Substitutions in a minibinder against ParE

The target was plasmid stabilization system protein ParE from Mucilaginibacter.

Target sequence: MARSIKWSPRAKKRYQQVLDYLQENWGDRVVQKFIERTDKVLYTIAAYPYAYEASSEKIIRKAVIGKQNSVIYRIDNTSIYLLTFWDNRQDPKKLKY

Starting binder sequence: MRDSPSEIFEEFLSEVRAFLNDNADRFSRKERDELRRVLREISREFRRGGSGLRGLGRLYRRVARRAYDSPYFFYFLFLFRRFLRKLRRRRR

All structures and effects reported here came from computed predictions of the interface, not from measurements.

The first trial made p.Arg81Trp in the starting binder, which served as the baseline. Arg81, in helix 4, had formed a salt bridge with target Asp20. Assessed against the target, the variant showed a predicted loss in affinity. Trp81 found no lasting partner, and binder Pro71 lost its packing against target Tyr15. The likely cost was the charge pair, which a neutral ring could not replace. The substitution was dropped.

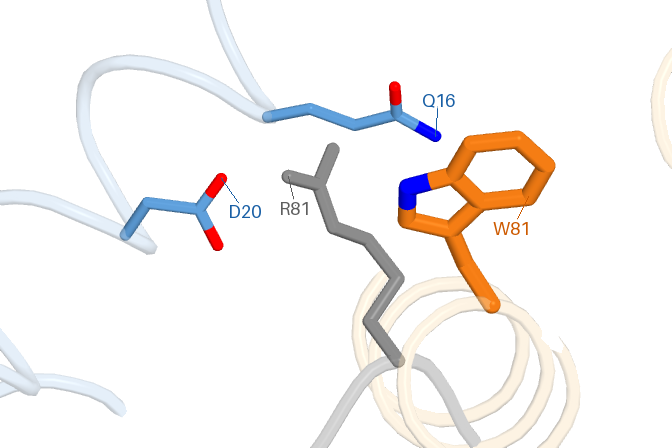
The p.Arg81Trp site, with the old side chain in gray, the new one in orange, and target Gln16 and Asp20 in blue. These views use one predicted model apiece and draw its polar contacts as dashes; the text goes by what most predictions agree on, which may be fewer bonds.

Trial 2 combined p.Ala67Lys, p.Tyr72Lys and p.Leu77Ile. In helix 4, Tyr72 had rested against target Ile35 and Asp39, and Leu77 had grazed target Gln16, while the loop residue Ala67 had just reached target Lys12. Given these substitutions, predicted binding dropped, and the baseline stayed. The binder could not be placed reliably, so there were no new contacts to read, and no single substitution could be blamed.

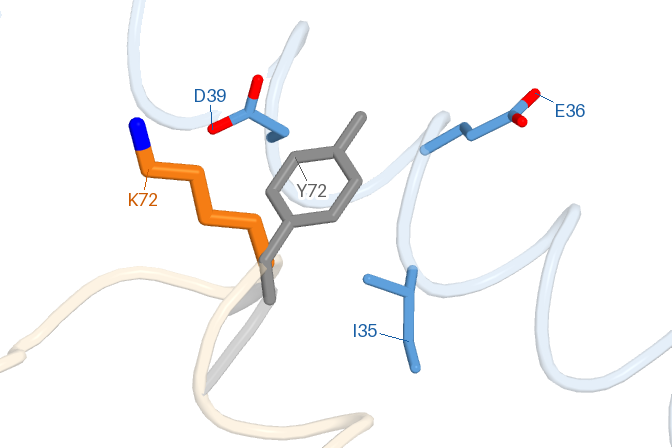
The p.Tyr72Lys site with target Ile35, Glu36 and Asp39.

Trial 3 made p.Tyr72Leu alone, replacing the ring that lay against target Ile35 and Asp39. Put simply, the binder was predicted to stick about as well as before. Leu72 kept only the contact with Asp39. Elsewhere, binder Phe74 gained target Leu19 and binder Tyr75 lost target Val31, while target Asp28 picked up binder Phe78 and Arg85 and no longer sat near the like charge of binder Glu15. These shifts may have offset one another. The baseline kept its tyrosine.

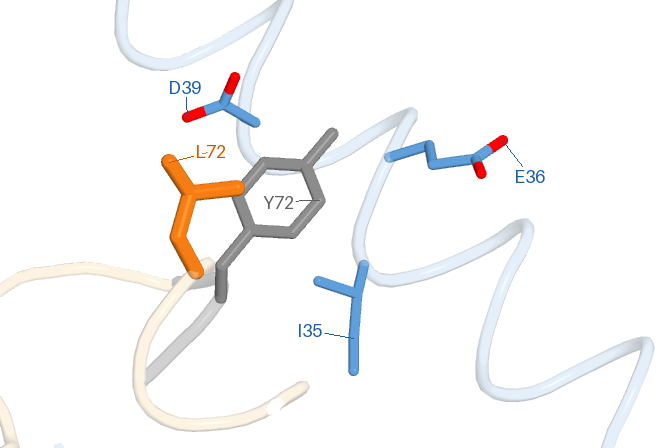
The p.Tyr72Leu site with target Ile35, Glu36 and Asp39.

Trial 4 tested p.Phe74Asp in helix 4, where the phenyl ring had packed against target Trp7, Lys12, Tyr15 and Gln16. When it was introduced, the modelled complex was far weaker, and it was discarded. No dependable arrangement of the chains emerged. A short, charged side chain probably suited this aromatic patch poorly, since burying a carboxylate means stripping away its water with little nonpolar contact in return.

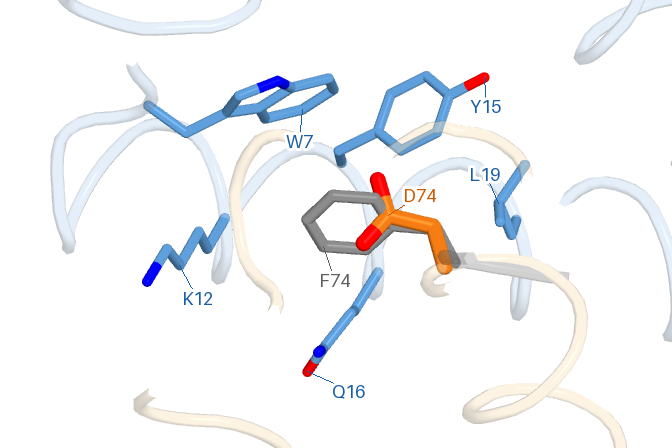
The p.Phe74Asp variant laid onto the baseline's pose, with target Trp7, Lys12, Tyr15, Gln16 and Leu19.

Trial 5 introduced p.Pro71Phe. Pro71, early in helix 4, had nestled against target Tyr15, Thr38, Asp39 and Leu42. The variant gave a computed loss in affinity and was set aside. Its position on the target was uncertain, but a plausible reading was that a bulky ring did not fit where the compact proline had.

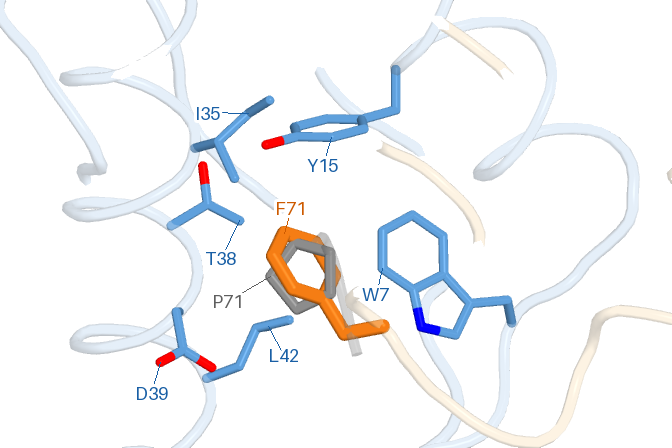
The p.Pro71Phe site with target residues including Tyr15, Thr38, Asp39 and Leu42.

Trial 6 joined p.Ala67Asp, p.Pro71Asn and p.Arg82Ser. Ala67 had brushed target Lys12, Pro71 had sat among target Tyr15, Thr38, Asp39 and Leu42, and Arg82 in helix 4 had made a salt bridge with target Asp28. Predicted binding fell, and none was kept. The complex had no trustworthy geometry. Losing either the proline's fit or the charge pair could have mattered, but the trial did not separate the substitutions.

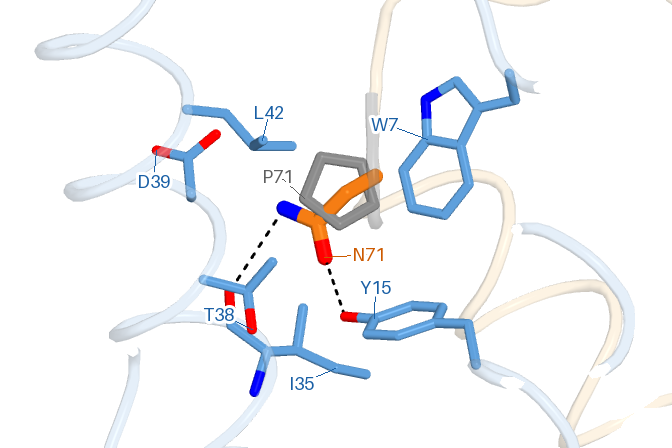
The p.Pro71Asn site with target residues including Tyr15, Thr38, Asp39 and Leu42.

Trial 7 made p.Ser70Asn in the loop before helix 4, where the serine had no consistent contact with the target. The substitution was predicted to make the binder stick more tightly, and it entered the baseline. Asn70 only grazed target Trp7. Farther off, binder Phe78 gained packing against target Asp28, and binder Glu15 no longer lay close to that like charge. The asparagine's own contact hardly explained the gain, which may have come from a change in how the binder was seated.

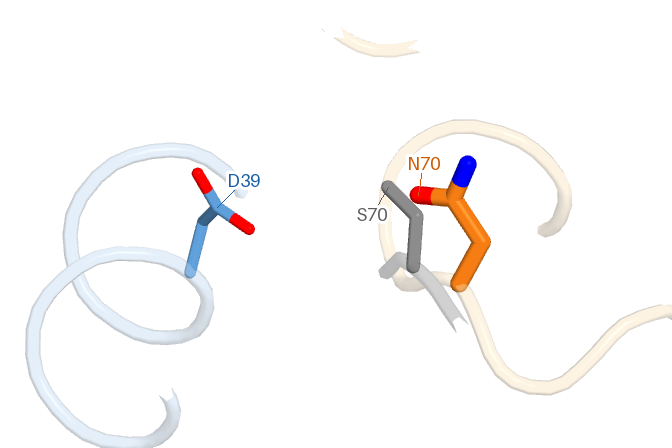
The p.Ser70Asn site with target Asp39.

Trial 8 combined p.Ala64Glu, p.Phe74Pro and p.Tyr75Met. Ala64 in helix 3 had lightly touched target Gln16, and Phe74 had covered target Trp7, Lys12, Tyr15 and Gln16. Its neighbor Tyr75 had lain along target Val31, Gln32 and Ile35, hydrogen bonding to Gln32. With all three introduced, the predicted complex was far weaker, and the baseline stood. No reliable binding mode was found. A proline inside helix 4 may have disrupted its backbone hydrogen bonds, though the set also removed two aromatic rings and added a charge.

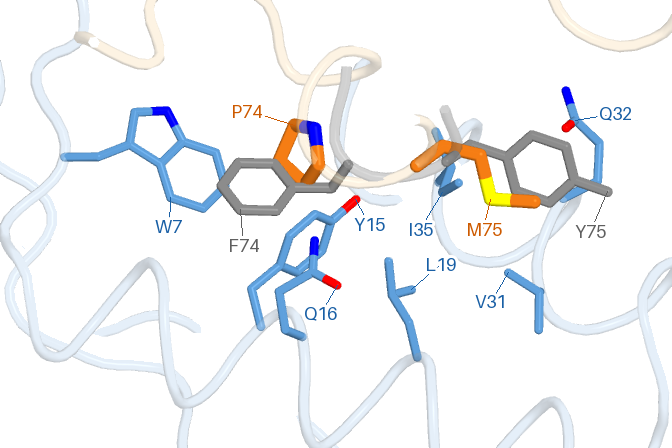
The p.Phe74Pro and p.Tyr75Met sites with target residues including Trp7, Tyr15, Val31, Gln32 and Ile35.

Trial 9 brought together p.Arg26Phe, p.Asp69Glu and p.Arg81Met. Arg26 in helix 1 had paired with target Asp39, and Arg81 with target Asp20. The loop residue Asp69 had packed against target Lys6 and Trp7, hydrogen bonded to the backbone of that tryptophan, and formed a salt bridge with target Lys12. The variant showed a large predicted loss in affinity and was dropped. It could not be positioned with confidence. Removing both arginines' charges while lengthening a closely fitted acid probably upset the charge pairing, but each substitution's share was unknown.

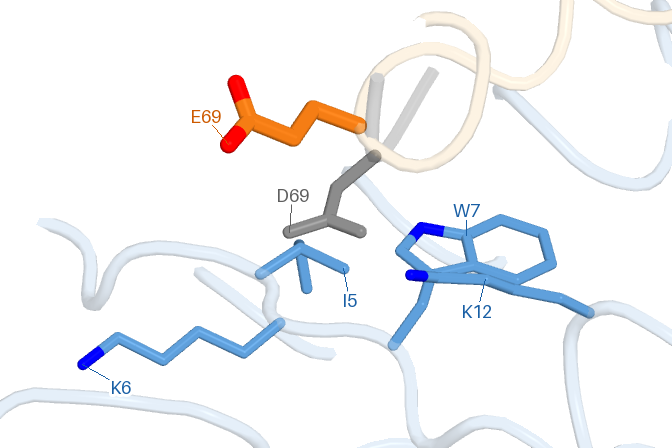
The p.Asp69Glu site with target Ile5, Lys6, Trp7 and Lys12.

Trial 10 tested p.Pro71Ser. In this baseline, Pro71 touched target Trp7, Tyr15, Thr38, Asp39 and Leu42. Computed binding dropped, so the proline stayed. Ser71 reached only Trp7 and Thr38 on the target. Since both a larger and a smaller side chain had now fared worse, the site seemed to favor proline's particular shape, and perhaps its rigid backbone near the start of the helix.

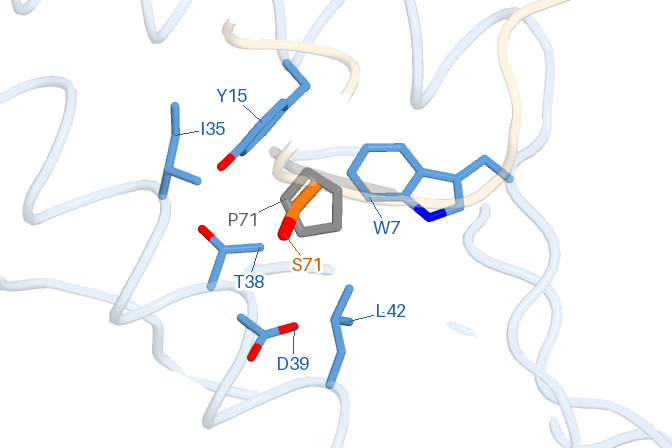
The p.Pro71Ser site with target residues including Trp7, Tyr15, Thr38 and Leu42.

Trial 11 made p.Tyr72Met, at the ring that leaned on target Ile35 and Asp39. In plain terms, the binder was expected to stick far less tightly, and the substitution was left out. The placement was too uncertain for contacts to explain why methionine cost so much when leucine had been tolerated. Its greater flexibility was one possibility, although the two were also tried on different baselines.

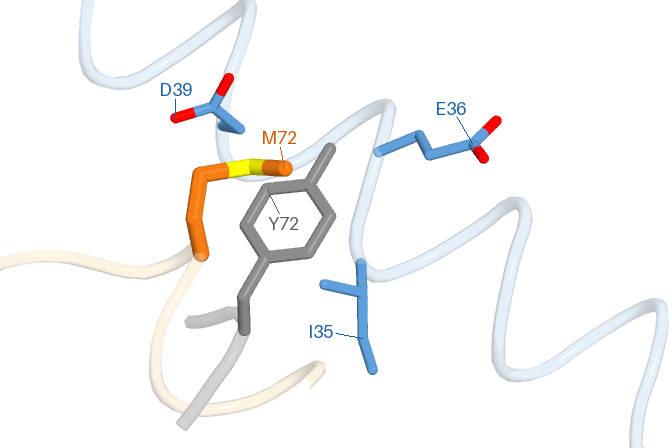
The p.Tyr72Met site with target Ile35, Glu36 and Asp39.

Trial 12 introduced p.Tyr75Arg. The tyrosine had packed against target Val31, Gln32 and Ile35 and hydrogen bonded to Gln32. With arginine in place, the modelled complex was weaker, and the baseline was unchanged. Arg75 kept target Val31 and Ile35 and gained a salt bridge with target Asp28, but it lost Gln32, and binder Phe78 came away from Asp28. The new charge pair apparently did not repay the loss of a ring that offered both flat nonpolar surface and a hydrogen bond.

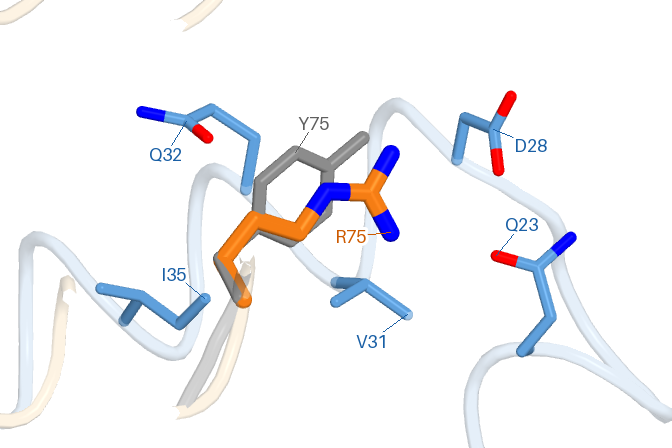
The p.Tyr75Arg site with target Gln23, Asp28, Val31, Gln32 and Ile35.

Trial 13 tested p.Phe74Leu, at the ring lying against target Trp7, Lys12, Tyr15 and Gln16. The variant showed a predicted gain in affinity and became the baseline, with Asn70 retained. Leu74 still packed against target Trp7, Lys12 and Tyr15, and made a backbone hydrogen bond with target Gln16. Binder Pro71 gained a backbone hydrogen bond with target Tyr15 but left target Thr38, and binder Phe78 traded target Asp28 for Leu19. Binder Tyr75 lost its packing against target Gln32, and binder Glu15 again approached target Asp28. Unlike aspartate, leucine kept the site nonpolar, and its smaller size may have let the helix settle more snugly.

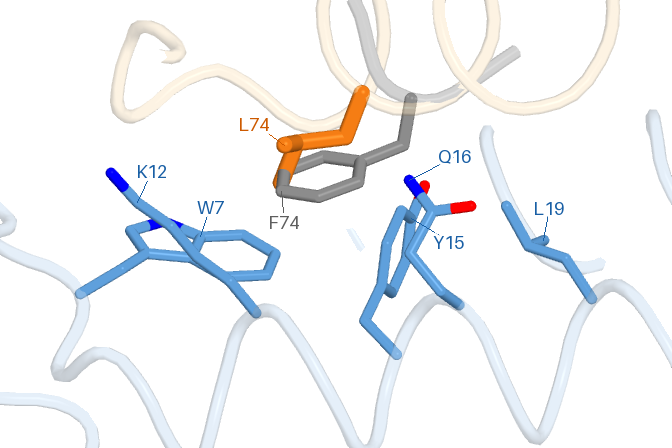
The p.Phe74Leu site with target Trp7, Lys12, Tyr15, Gln16 and Leu19.

Trial 14 made p.Leu74Asp, replacing the side chain that now met target Trp7, Lys12 and Tyr15. Predicted binding fell steeply, and the leucine was retained. The binder had no well-defined position on the target. Aspartate had now fared much worse than both phenylalanine and leucine, suggesting that this site needed hydrophobic surface and that smaller size alone was not enough.

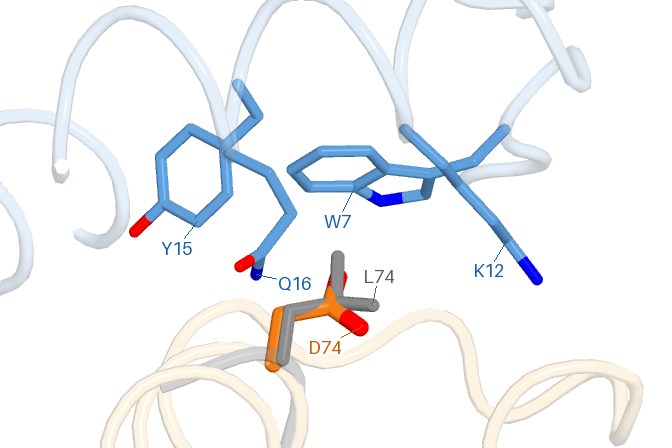
The p.Leu74Asp site with target Trp7, Lys12, Tyr15 and Gln16.

Trial 15 combined p.Tyr60Thr and p.Ala64Leu in helix 3 with p.Leu77Ile in helix 4. In this baseline, neither Tyr60 nor Ala64 held a stable contact, and Leu77 only skimmed target Gln16. Together, the substitutions were predicted to make the binder stick more tightly, and all three were carried forward. Leu64 packed against target Gln16, Ile77 still just brushed it, and Thr60 had no lasting partner. Binder Glu15 was also no longer near target Asp28. The longer reach of Leu64 was a plausible contributor, but no variant isolated it.

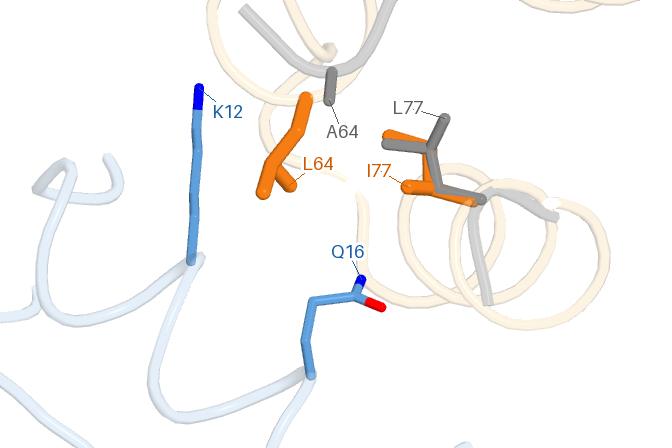
The p.Ala64Leu and p.Leu77Ile sites with target Lys12 and Gln16.

Trial 16 tested p.Arg81Leu. By now Arg81 both packed against and hydrogen bonded to target Gln16, besides pairing with target Asp20. When leucine was introduced, the computed complex was far weaker, so the arginine stayed. Leu81 scarcely reached Gln16 and lost the salt bridge. New contacts from binder Pro71 to target Thr38 and from binder Arg82 to target Gln23 did not compensate. As with tryptophan, the likely problem was the absence of a long, positive side chain facing Asp20.

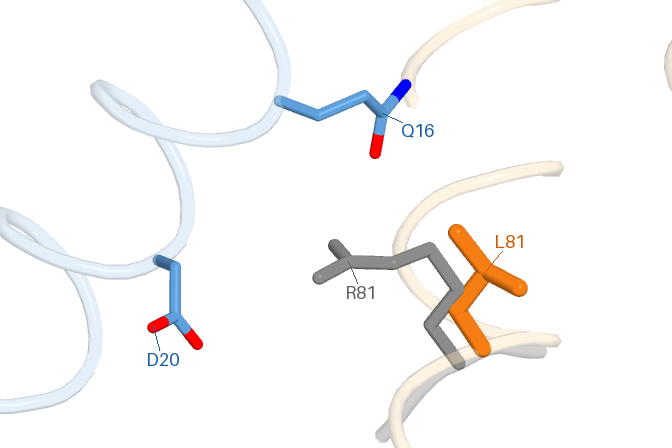
The p.Arg81Leu site with target Gln16 and Asp20.

Trial 17 made p.Arg82Lys, at the residue paired with target Asp28. The variant showed essentially no change in predicted affinity, and the baseline kept arginine. Lys82 formed the same salt bridge, which suggested that positive charge mattered more here than the group carrying it.

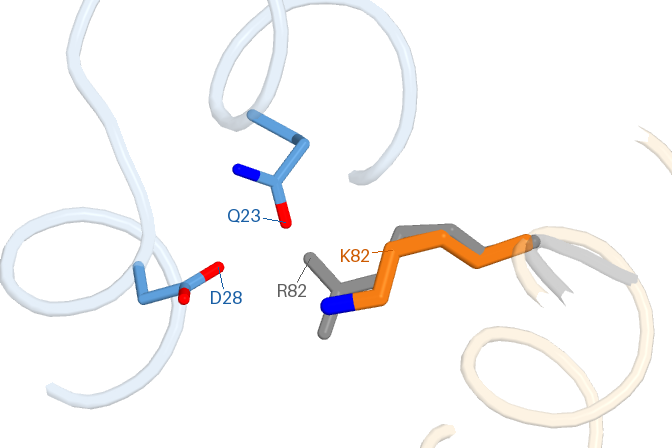
The p.Arg82Lys site with target Gln23 and Asp28.

Trial 18 joined p.Arg26Lys, p.Leu64Ile and p.Tyr75Lys. Arg26 had paired with target Asp39, Leu64 had rested on target Gln16, and Tyr75 had covered target Val31, Gln32 and Ile35, with a hydrogen bond to Gln32. Modelled binding dropped sharply, and the set was discarded. No credible placement emerged. Losing the tyrosine would have fitted the earlier result with arginine there, but the other two substitutions could also have contributed.

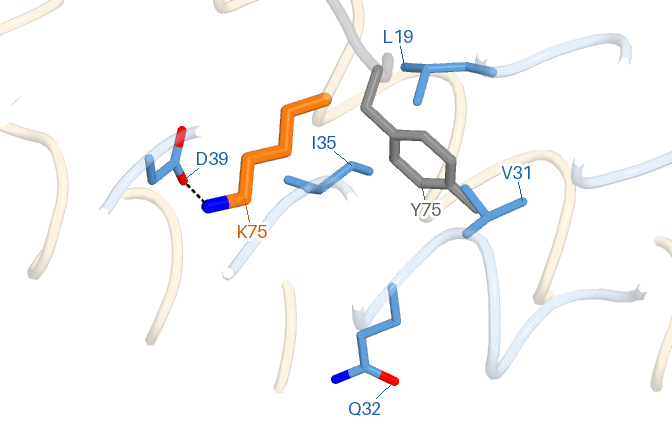
The p.Tyr75Lys site with target residues including Val31, Gln32 and Ile35.

Trial 19 introduced p.Phe78Thr in helix 4, where the ring had spanned target Leu19, Asp20 and Gln23. Put simply, the binder was predicted to stick less tightly, and the phenylalanine stayed. Thr78 touched only Asp20. Binder Pro71 lost target Leu42, binder Tyr75 its hydrogen bond to target Gln32, and binder Arg81 its packing against target Gln16. Binder Phe19, Asn23 and Leu74 gained contacts with target Ile35, Gln32 and Gln16, respectively. Threonine was probably too short to cover the surface that the ring had.

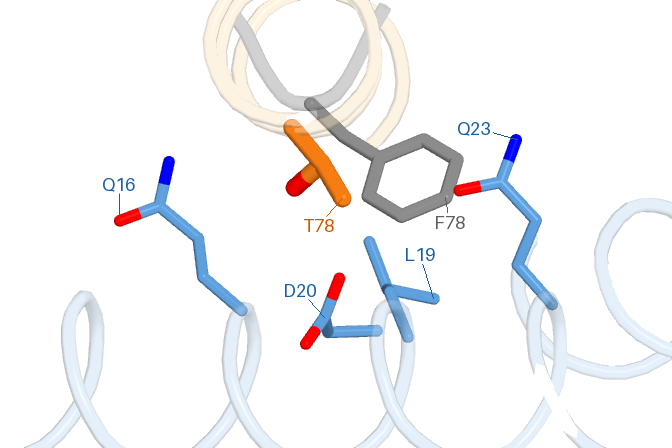
The p.Phe78Thr site with target Gln16, Leu19, Asp20 and Gln23.

The best design overall came from trial 15 and carried p.Tyr60Thr, p.Ala64Leu, p.Ser70Asn, p.Phe74Leu and p.Leu77Ile. It was predicted to bind far better than the starting binder, and its interface was modelled with confidence.

Final binder sequence: MRDSPSEIFEEFLSEVRAFLNDNADRFSRKERDELRRVLREISREFRRGGSGLRGLGRLTRRVLRRAYDNPYFLYFIFLFRRFLRKLRRRRR

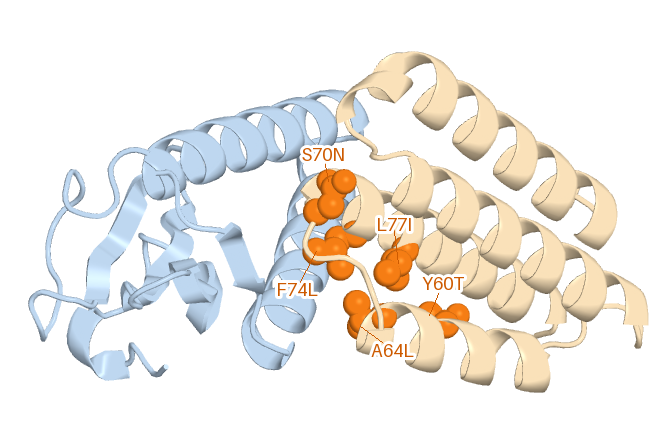
The whole final complex, with the target in pale blue, the binder in pale orange, and side chains that differ from the start as orange spheres.

Against this target, the predictions favored an interface carried by binder helix 4 and the loop before it, with closely fitted nonpolar side chains at its center. They preferred proline at position 71, against target Trp7, Tyr15, Asp39 and Leu42, and leucine over phenylalanine at 74, against target Trp7, Lys12 and Tyr15. Aromatic rings did best at 75, along target Val31, Gln32 and Ile35, and at 78, over target Leu19, Asp20 and Gln23. Position 72 accepted tyrosine or, in the starting binder, leucine. Binder Asn70 helped despite little direct contact, and Thr60, Leu64 and Ile77 helped as a group.

Around that center, the predictions favored matched charges: arginine at binder position 81 for target Asp20, and arginine or lysine at 82 for target Asp28. Binder Arg26, Asp69 and Arg85 paired with target Asp39, Lys12 and Asp20, respectively, though none was tested alone. The single substitutions predicted to cost most were aspartate at 74, methionine at 72 and leucine at 81. Phenylalanine or serine at 71, arginine at 75, threonine at 78 and tryptophan at 81 were also disfavored.